Engineer: The starting design is a nanobody against a tyrosine-protein phosphatase from Lactiplantibacillus plantarum.

Target: MEHNRVLRLEHGINFRELGGYENTAGQTIKWQKLLRCGGMSLLTNRDLTYLDNYGLRYDIDLRQANEAEMSPDRYPKNTKYINTSVYPFTDNRRFDRRLKRLIKRMVVDDSFNAQTYAQMVTDSHAVKVWQNLFATLLTNDQPDQSVLFHCAAGKDRTGVAGALIMTALDVPRETIMQDYLLTNAVFMAAEQYGYRYDYYQGQCW

Starting nanobody: QVQLVETGGGLVQPGGSLRLSCTASGFTIKTYIMTWYRQAPGKQRELVAVINASTNYPNYTDSVRGRFTISRDNTKNMVYLQMNSLKPEDTAVYYCNVLGSDSWGQGTQVTVSS

This is the structural model for those sequences.
């Protein structure tokens, strides 16, 4: 096994690679360039040494300030930390009455989660966050230096970020969906104590 | 060369049992979280079961919990899926894999029909 998508850290939460995924042109995402995870507050000193040697250079924290203050990231000494919060959304409170009625007529009993995900990609503030993420990705052109993006569980905000990046790289929709659903398998593997895993569990090892 | 080979599939009647085997070569499974997935015709591949590396603790999707048992034998470098009380809905190609790997074997066909 030459590369592991799920990094074997002592206290990583949903910590994994986007490397190796193939686009429709038969090209693959380079390993050690794009990482995603959940919270990083429980990473051990051994984890930090591993990640520094792995080439982790940018930690893009998509969490709100209060989340980041409650569980501050630990990251290698050579890593730049950037907090760019996806929430709160700004646009949905400014729909005029006519537009709101049009949207209601188009929505046929959609789940709340589907609407939140739609807002993550349509809200003016959220779009700016994604633009800043892509700007960082474009400046990170050194071989074997990586950008990590994350939220609390590495599921929703991080999943949208991953989907946007892979869409821009022309990765097939089926592959993007399977990467999103990998979170379920990761957390099922972490339920070794017979209850739902907390975001801060160091029990994966 | 890293390879996973699934065997043990076949045709069974509803209520029957099958035991699937997964033989790994080119790497040692001992330190990896191992999984079983399945893919029915016209559907996306879906997770069935996982088994972690450190404690061999298993977990399952709700549709198979209580009927299927994942296990591993690190000395033989093998993973197993014991499938009991099989239903027509379990008809699929079954794949084993390392958690997070995009390298899929040929799989083994399980067909449950009267």
């Amino acid at each position: 096994m030459e590369h592991n998508r799920v990094l074997r850290l002592e206290h990583g939460i949903n910590f994994r690679e986007l490397g190796g995924y193939e686009n429709t042109a038969g090209q693959t995402i380079k390993w050690q360039k794009l990482l995603r995870c959940g919270g990083m507050s429980l990473l051990t000193n051994r984890d930090l040494t591993y990640l520094d040697n792995y080439g982790l250079r940018y930690d893009i924290d998509l969490r709100q300030a209060n989340e980041a203050e409650m569980s501050p990231d630990r990251y290698p000494k050579n890593t730049k930390y950037i907090n760019t919060s996806v929430y709160p959304f700004t646009d949905n409170r400014r729909f005029d009455r006519r537009l709101k009625r049009l949207i209601k007529r188009m929505v046929v009993d959609d789940s709340f989660n589907a609407q939140t995900y739609a807002q993550m990609v349509t809200d003016s503030h959220a779009v700016k966050v994604w633009q800043n993420l892509f700007a960082t990705l474009l400046t990170n052109d050194q071989p074997d230096q990586s950008v990590l993006f994350h939220c609390a569980a590495g599921k929703d905000r991080t999943g949208v970020a991953g989907a946007l990046i892979m869409t821009a790289l022309d990765v097939p929709r089926e592959t993007i969906m399977q990467d999103y659903l990998l979170t379920n398998a990761v957390f099922m593997a972490a339920e070794q104590y017979g209850y739902r895993y907390d975001y801060y569990q160091g029990q994966c090892w | 060369q890293v390879q996973l080979v699934e065997t043990g599939g076949g045709l069974v009647q509803p209520g029957g049992s099958l035991r699937l085997s997964c033989t790994a070569s080119g790497f040692t499974i001992k330190t990896y979280i191992m999984t079983w997935y399945r893919q029915a015709p016209g559907k996306q591949r879906e997770l069935v079961a996982v088994i972690n590396a450190s404690t061999n603790y298993p977990n399952y999707t709700d549709s198979v919990r209580g009927r299927f048992t994942i296990s591993r034998d690190n000395t033989k470098n093998m993973v197993y899926l014991q499938m009991n009380s099989l239903k027509p809905e379990d008809t699929a190609v079954y794949y084993c894999n390392v958690l997070g790997s995009d390298s899929w074997g040929q799989g083994t066909q399980v067909t449950v029909s009267s």

How does it sit?

Analyst: All structures and binding effects here are computed, with no experimental measurements behind them. Numbering runs sequentially along each chain, not by an antibody scheme. The binder's Ile33, Leu47, Val50 and Leu99 cover a helical patch of the target formed by Ala185, Val186, Met188 and Ala189. CDR1 and CDR3 also reach the target's N-terminal loop, including Arg5 and Arg8.

Engineer: What does T55P do in the binder's CDR2, where Thr55 has no steady target contact?

Analyst: It is predicted to be harmless, with no real gain. Pro55 rests against the target's Gln192, and small contact changes elsewhere seem to balance out. We keep threonine.

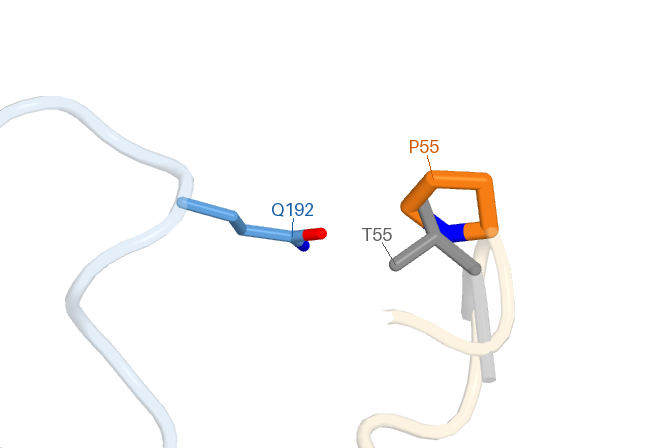
T55P beside the target's Gln192, with the old side chain gray, the new one orange and target residues blue. Throughout, dashed lines are the polar contacts of just the one model drawn; a bond that most other predictions lack is treated as absent in the text.

Engineer: In CDR1, Tyr32 lies against the target's Met1 and Arg8. What about Y32E?

Analyst: That is predicted to bind more tightly. Glu32 forms a salt bridge with Arg8, though the binder's Thr31 loses its hydrogen bond there. A negative charge probably suits the arginine better than an aromatic ring does. Y32E enters the working design.

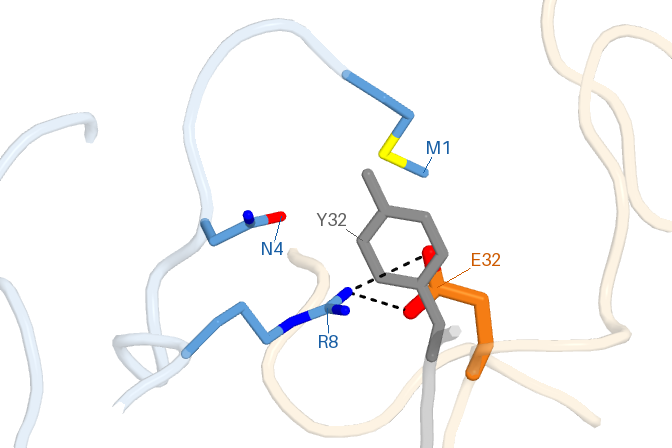
Y32E with the target's Met1, Asn4 and Arg8.

Engineer: Asn52 in CDR2 touches the target's Gln192 and hydrogen-bonds to it through the backbone. How does N52V fare?

Analyst: The replacement is predicted to be harmful. Val52 meets the target's Ala189, Gln192 and Tyr193, but the hydrogen bond goes, and the binder's Val50 and Leu99 lose contact with Ala189 and Val186 respectively. In this setting, valine may disturb its neighbors' fit. Asn52 stays.

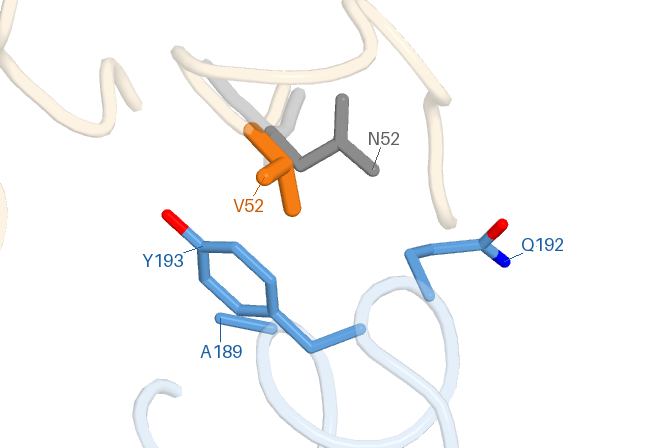
N52V with the target's Ala189, Gln192 and Tyr193.

Engineer: Consider V50I/I51V/Y57M/L99F. Val50 covers the target's Met188 and Ala189, Ile51 grazes Gln192, Tyr57 has no steady partner, and Leu99 sits on Ala185 and Val186.

Analyst: This design is predicted to bind far more weakly, and no reliable pose emerges. Larger side chains at 50 and 99 could crowd the helix, but no single replacement can be blamed. None is kept.

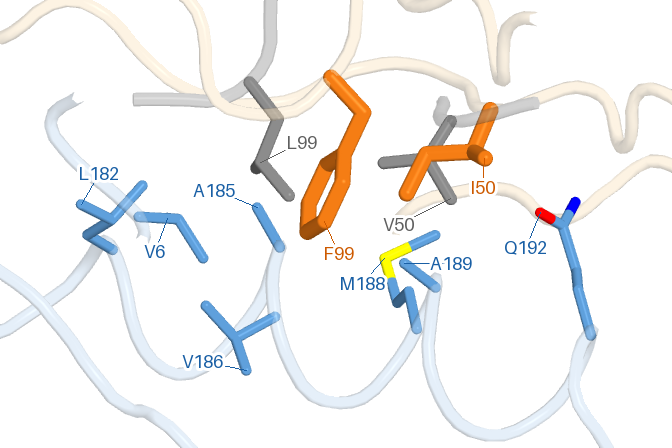
L99F and V50I with the target's Ala185, Val186, Met188 and Ala189.

Engineer: And V50Y alone, at that contact with Met188 and Ala189?

Analyst: It is predicted to be severely damaging, leaving the binding mode uncertain. Valine lies close against the helix, so there is probably no room for a tyrosine ring. We retain Val50.

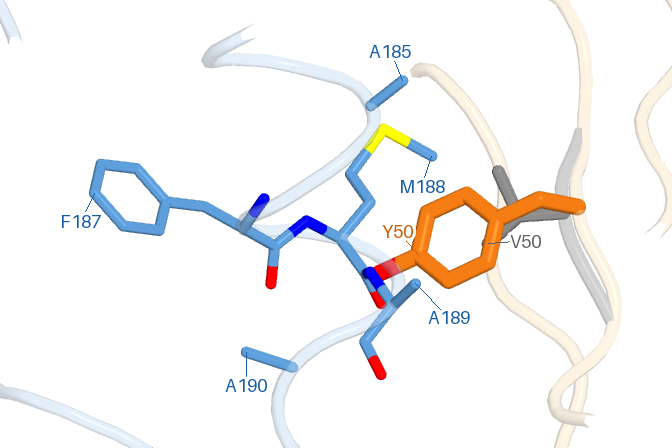
V50Y laid onto the earlier design's pose, with the target's Ala185, Met188 and Ala189.

Engineer: Gly100 in CDR3 only brushes the target's Arg5 and Leu182. What happens with G100T?

Analyst: Much weaker binding is predicted. Thr100 reaches the target's Val6 and the binder's Leu47 picks up Asn184, but Leu99 loses Val186. The loop may need glycine's small size or backbone freedom to seat its neighbor, so glycine remains.

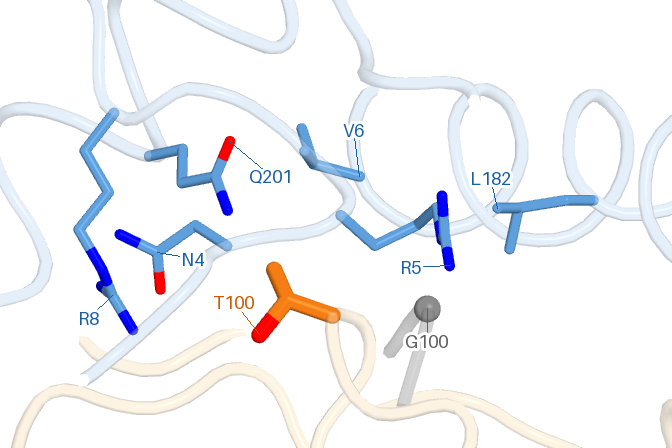
G100T with the target's Arg5, Val6 and Leu182.

Engineer: What about E32S, at the salt bridge to the target's Arg8?

Analyst: That is predicted to be harmful. Short, neutral serine hardly reaches Arg8, which supports the idea that the charge pair matters. The working design keeps Glu32.

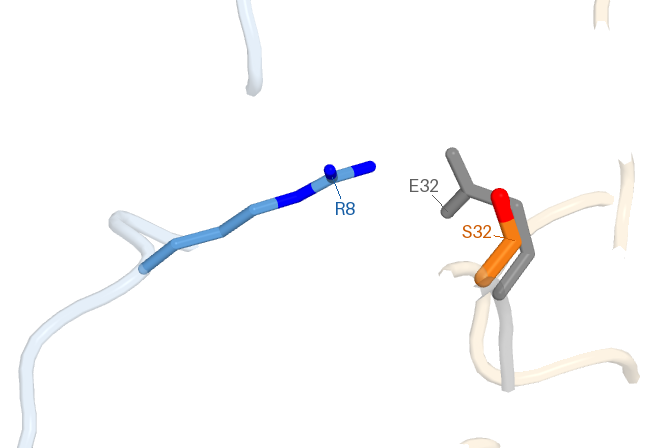
E32S with the target's Arg8.

Engineer: Next door, Ile33 rests on the target's Ala189 and Tyr193. How does I33L compare?

Analyst: It is predicted to be very damaging. Leu33 keeps Ala189 but loses Tyr193. The two side chains are the same size, so isoleucine's branching near the backbone probably provides the fit. Ile33 stays.

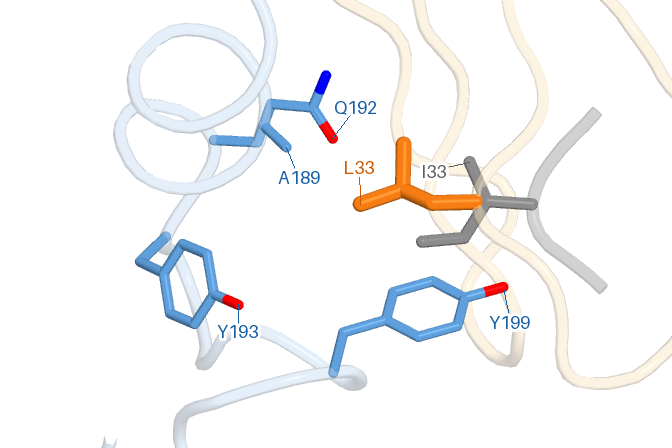
I33L with the target's Ala189 and Tyr193.

Engineer: The binder's Asn59 lies against the target's Met188 and hydrogen-bonds to its backbone. What does N59E give?

Analyst: A design predicted to bind much more weakly, without a dependable pose. Glutamate cannot donate a hydrogen bond as asparagine's amide does, and the target's nearby Glu191 may repel it. We keep asparagine.

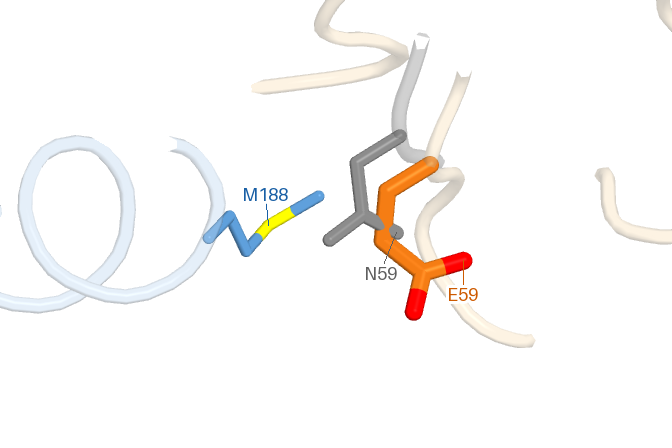
N59E with the target's Met188.

Engineer: Back at the bridge between Glu32 and the target's Arg8, what about E32K?

Analyst: Lysine is predicted to be damaging. It only skims the target's Asn4, and the pose shifts: the binder's Leu99 gains Leu182, while Arg45 loses its backbone hydrogen bond to Gln178. Losing the bridge and placing like charges together plausibly explains this. Glu32 is retained.

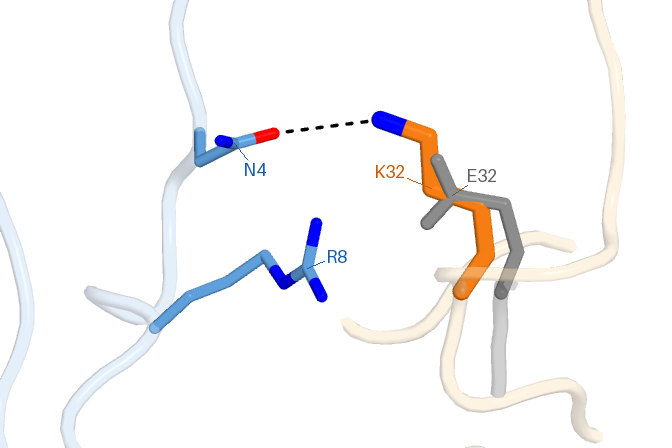
E32K with the target's Asn4 and Arg8.

Engineer: Take S54N/T55V/S101F/D102S. Ser54 and Thr55 lightly touch the target's Gln192, Ser101 grazes Met1, and Asp102 forms a salt bridge with Arg5.

Analyst: Together they are predicted to be highly harmful, and the complex has no trustworthy pose. Removing the Arg5 bridge is a reasonable suspect, though this design cannot separate the four effects. All are dropped.

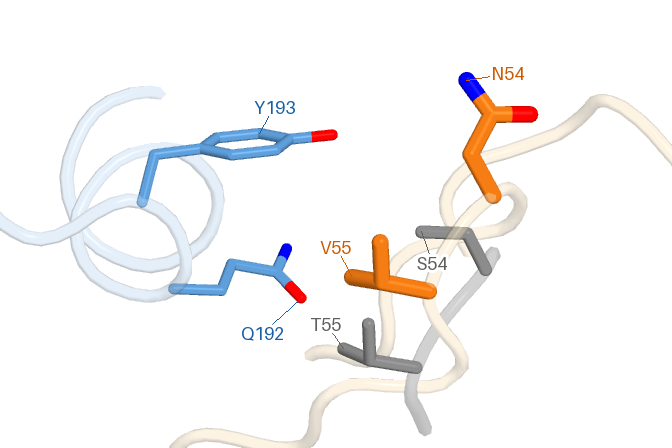
T55V and S54N with the target's Gln192 and Tyr193.

Engineer: What does N52F do where Asn52 meets the target's Gln192?

Analyst: It is predicted to bind far more weakly, with no convincing placement on the target. The ring is probably too bulky for the space beside the helix, so Asn52 stays.

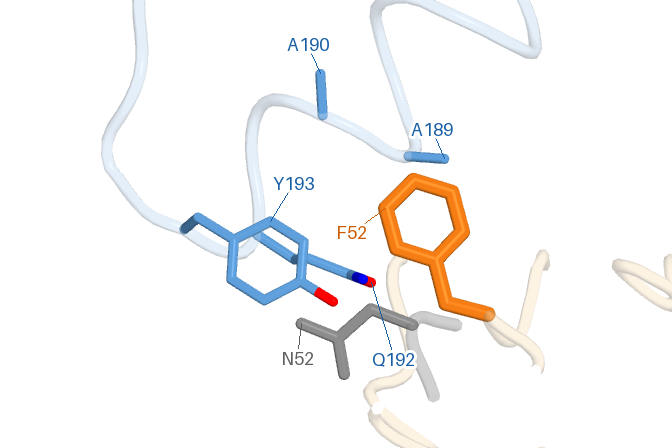
N52F with the target's Ala189, Gln192 and Tyr193.

Engineer: Ser101 in CDR3 has just that faint contact with the target's Met1. How about S101G?

Analyst: This is predicted to be advantageous. Gly101 has no steady target contact, so contacts don't explain the gain, although a second glycine might let the loop settle more easily. The working design now carries Y32E/S101G.

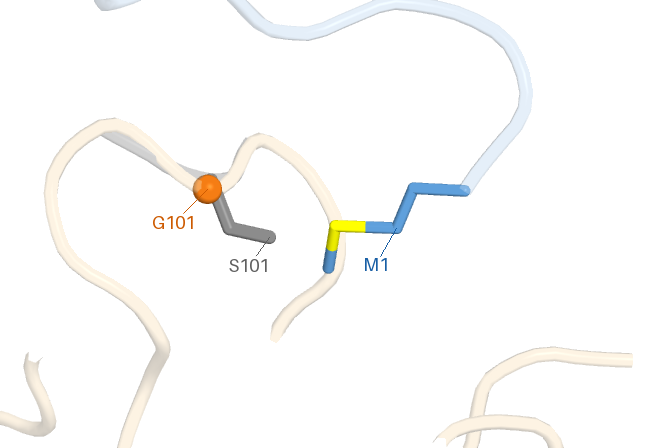
S101G with the target's Met1.

Engineer: In this background, Asn52 hydrogen-bonds to the backbone of the target's Ala189. What does N52V do here?

Analyst: Again, weaker binding is predicted. Val52 touches Gln192 and Tyr193, but that hydrogen bond disappears, as do the binder's Val50 contact with Ala189 and Arg45 bond to Gln178. The new packing apparently fails to cover those losses, and the working design is unchanged.

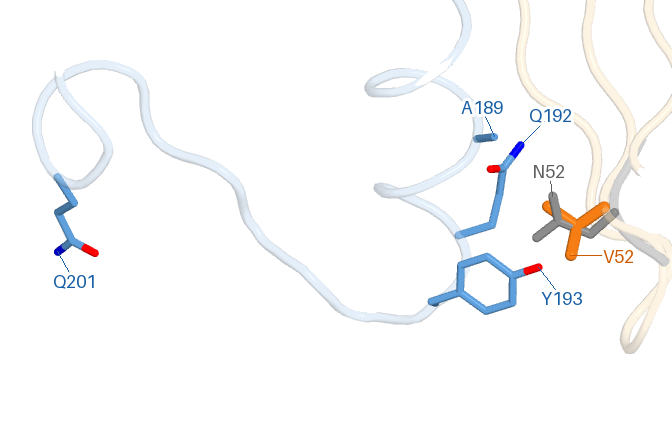
N52V with the target's Ala189, Gln192 and Tyr193.

Engineer: What about N52V/A53V/S54G/L99I? Asn52 has that bond to Ala189, Ala53 lacks a steady partner, Ser54 brushes the target's Gln201, and Leu99 covers Val6, Ala185 and Val186.

Analyst: The combination is predicted to be helpful. Val52 sits on Ala189 and Gln192, Ile99 keeps leucine's partners, and the binder's Tyr57 gains the target's Glu191. Val53 and Gly54 make no steady contacts. Since N52V alone is predicted to hurt, its companions may accommodate it or outweigh its cost, but none can be credited individually. All four join the working design.

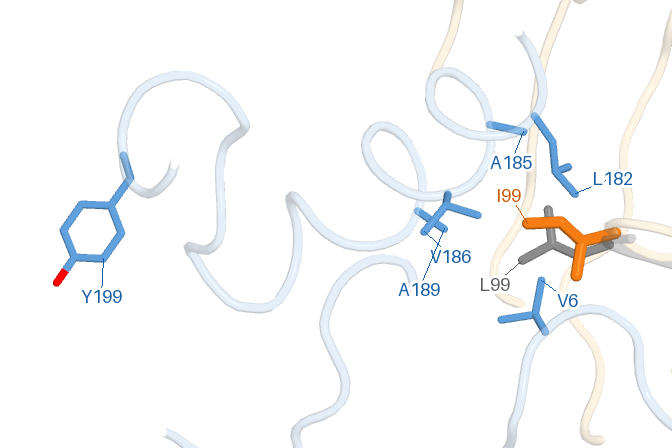
L99I with the target's Val6, Ala185 and Val186.

Engineer: And D102Y, where Asp102 pairs with the target's Arg5?

Analyst: It is predicted to be strongly damaging, with no reliable pose. Tyrosine adds bulk and removes the negative charge. Both designs lacking Asp102 fare badly, which points toward the salt bridge. We keep aspartate.

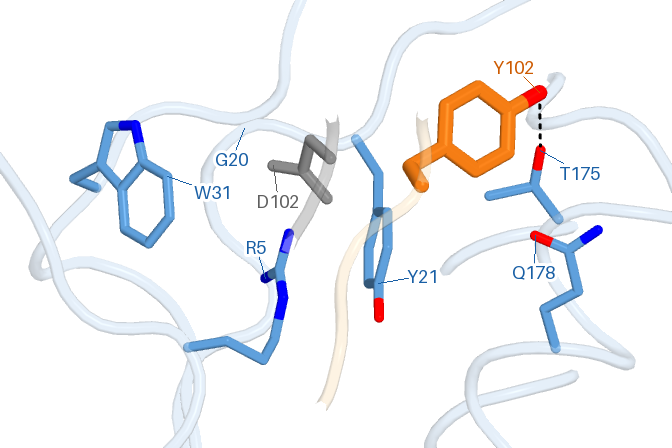
D102Y with the target's Arg5, Tyr21 and Gln178.

Engineer: Which design is best overall?

Analyst: The one carrying Y32E/N52V/A53V/S54G/L99I/S101G. It is predicted to bind far more tightly than the start, with a confidently modelled interface.

Final nanobody: QVQLVETGGGLVQPGGSLRLSCTASGFTIKTEIMTWYRQAPGKQRELVAVIVVGTNYPNYTDSVRGRFTISRDNTKNMVYLQMNSLKPEDTAVYYCNVIGGDSWGQGTQVTVSS

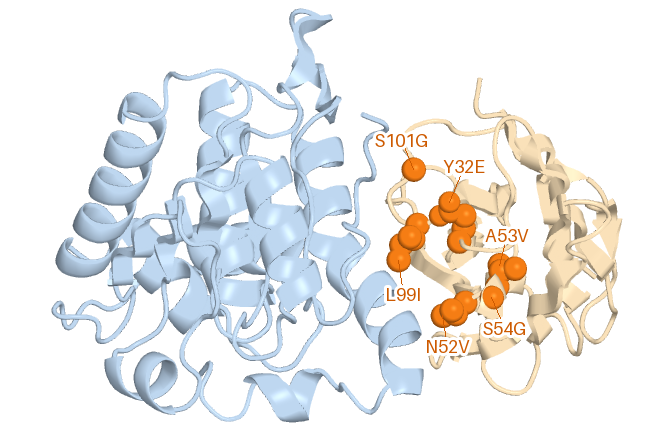
The final complex, with the target pale blue, the binder pale orange and side chains that differ from the start as orange spheres.

Engineer: So what does this target want from a binder?

Analyst: The predictions favor acidic residues at binder positions 32 and 102, facing the target's Arg8 and Arg5. Against the helical patch from Ala185 to Ala189, they favor closely fitted aliphatic side chains: Ile33, Val50 and isoleucine or leucine at 99, supported by framework Leu47. Asn59 supplies an amide that bonds to the target's Met188 backbone and Glu191, and glycine suits binder positions 100 and 101. Valine at 52 is favored only in the design that also changes 53, 54 and 99.

They argue against aromatic rings at 50, 52 and 102, an acid at 59, and serine or lysine at 32. Even changes that look modest, such as leucine at 33 or threonine at 100, carry a large predicted cost.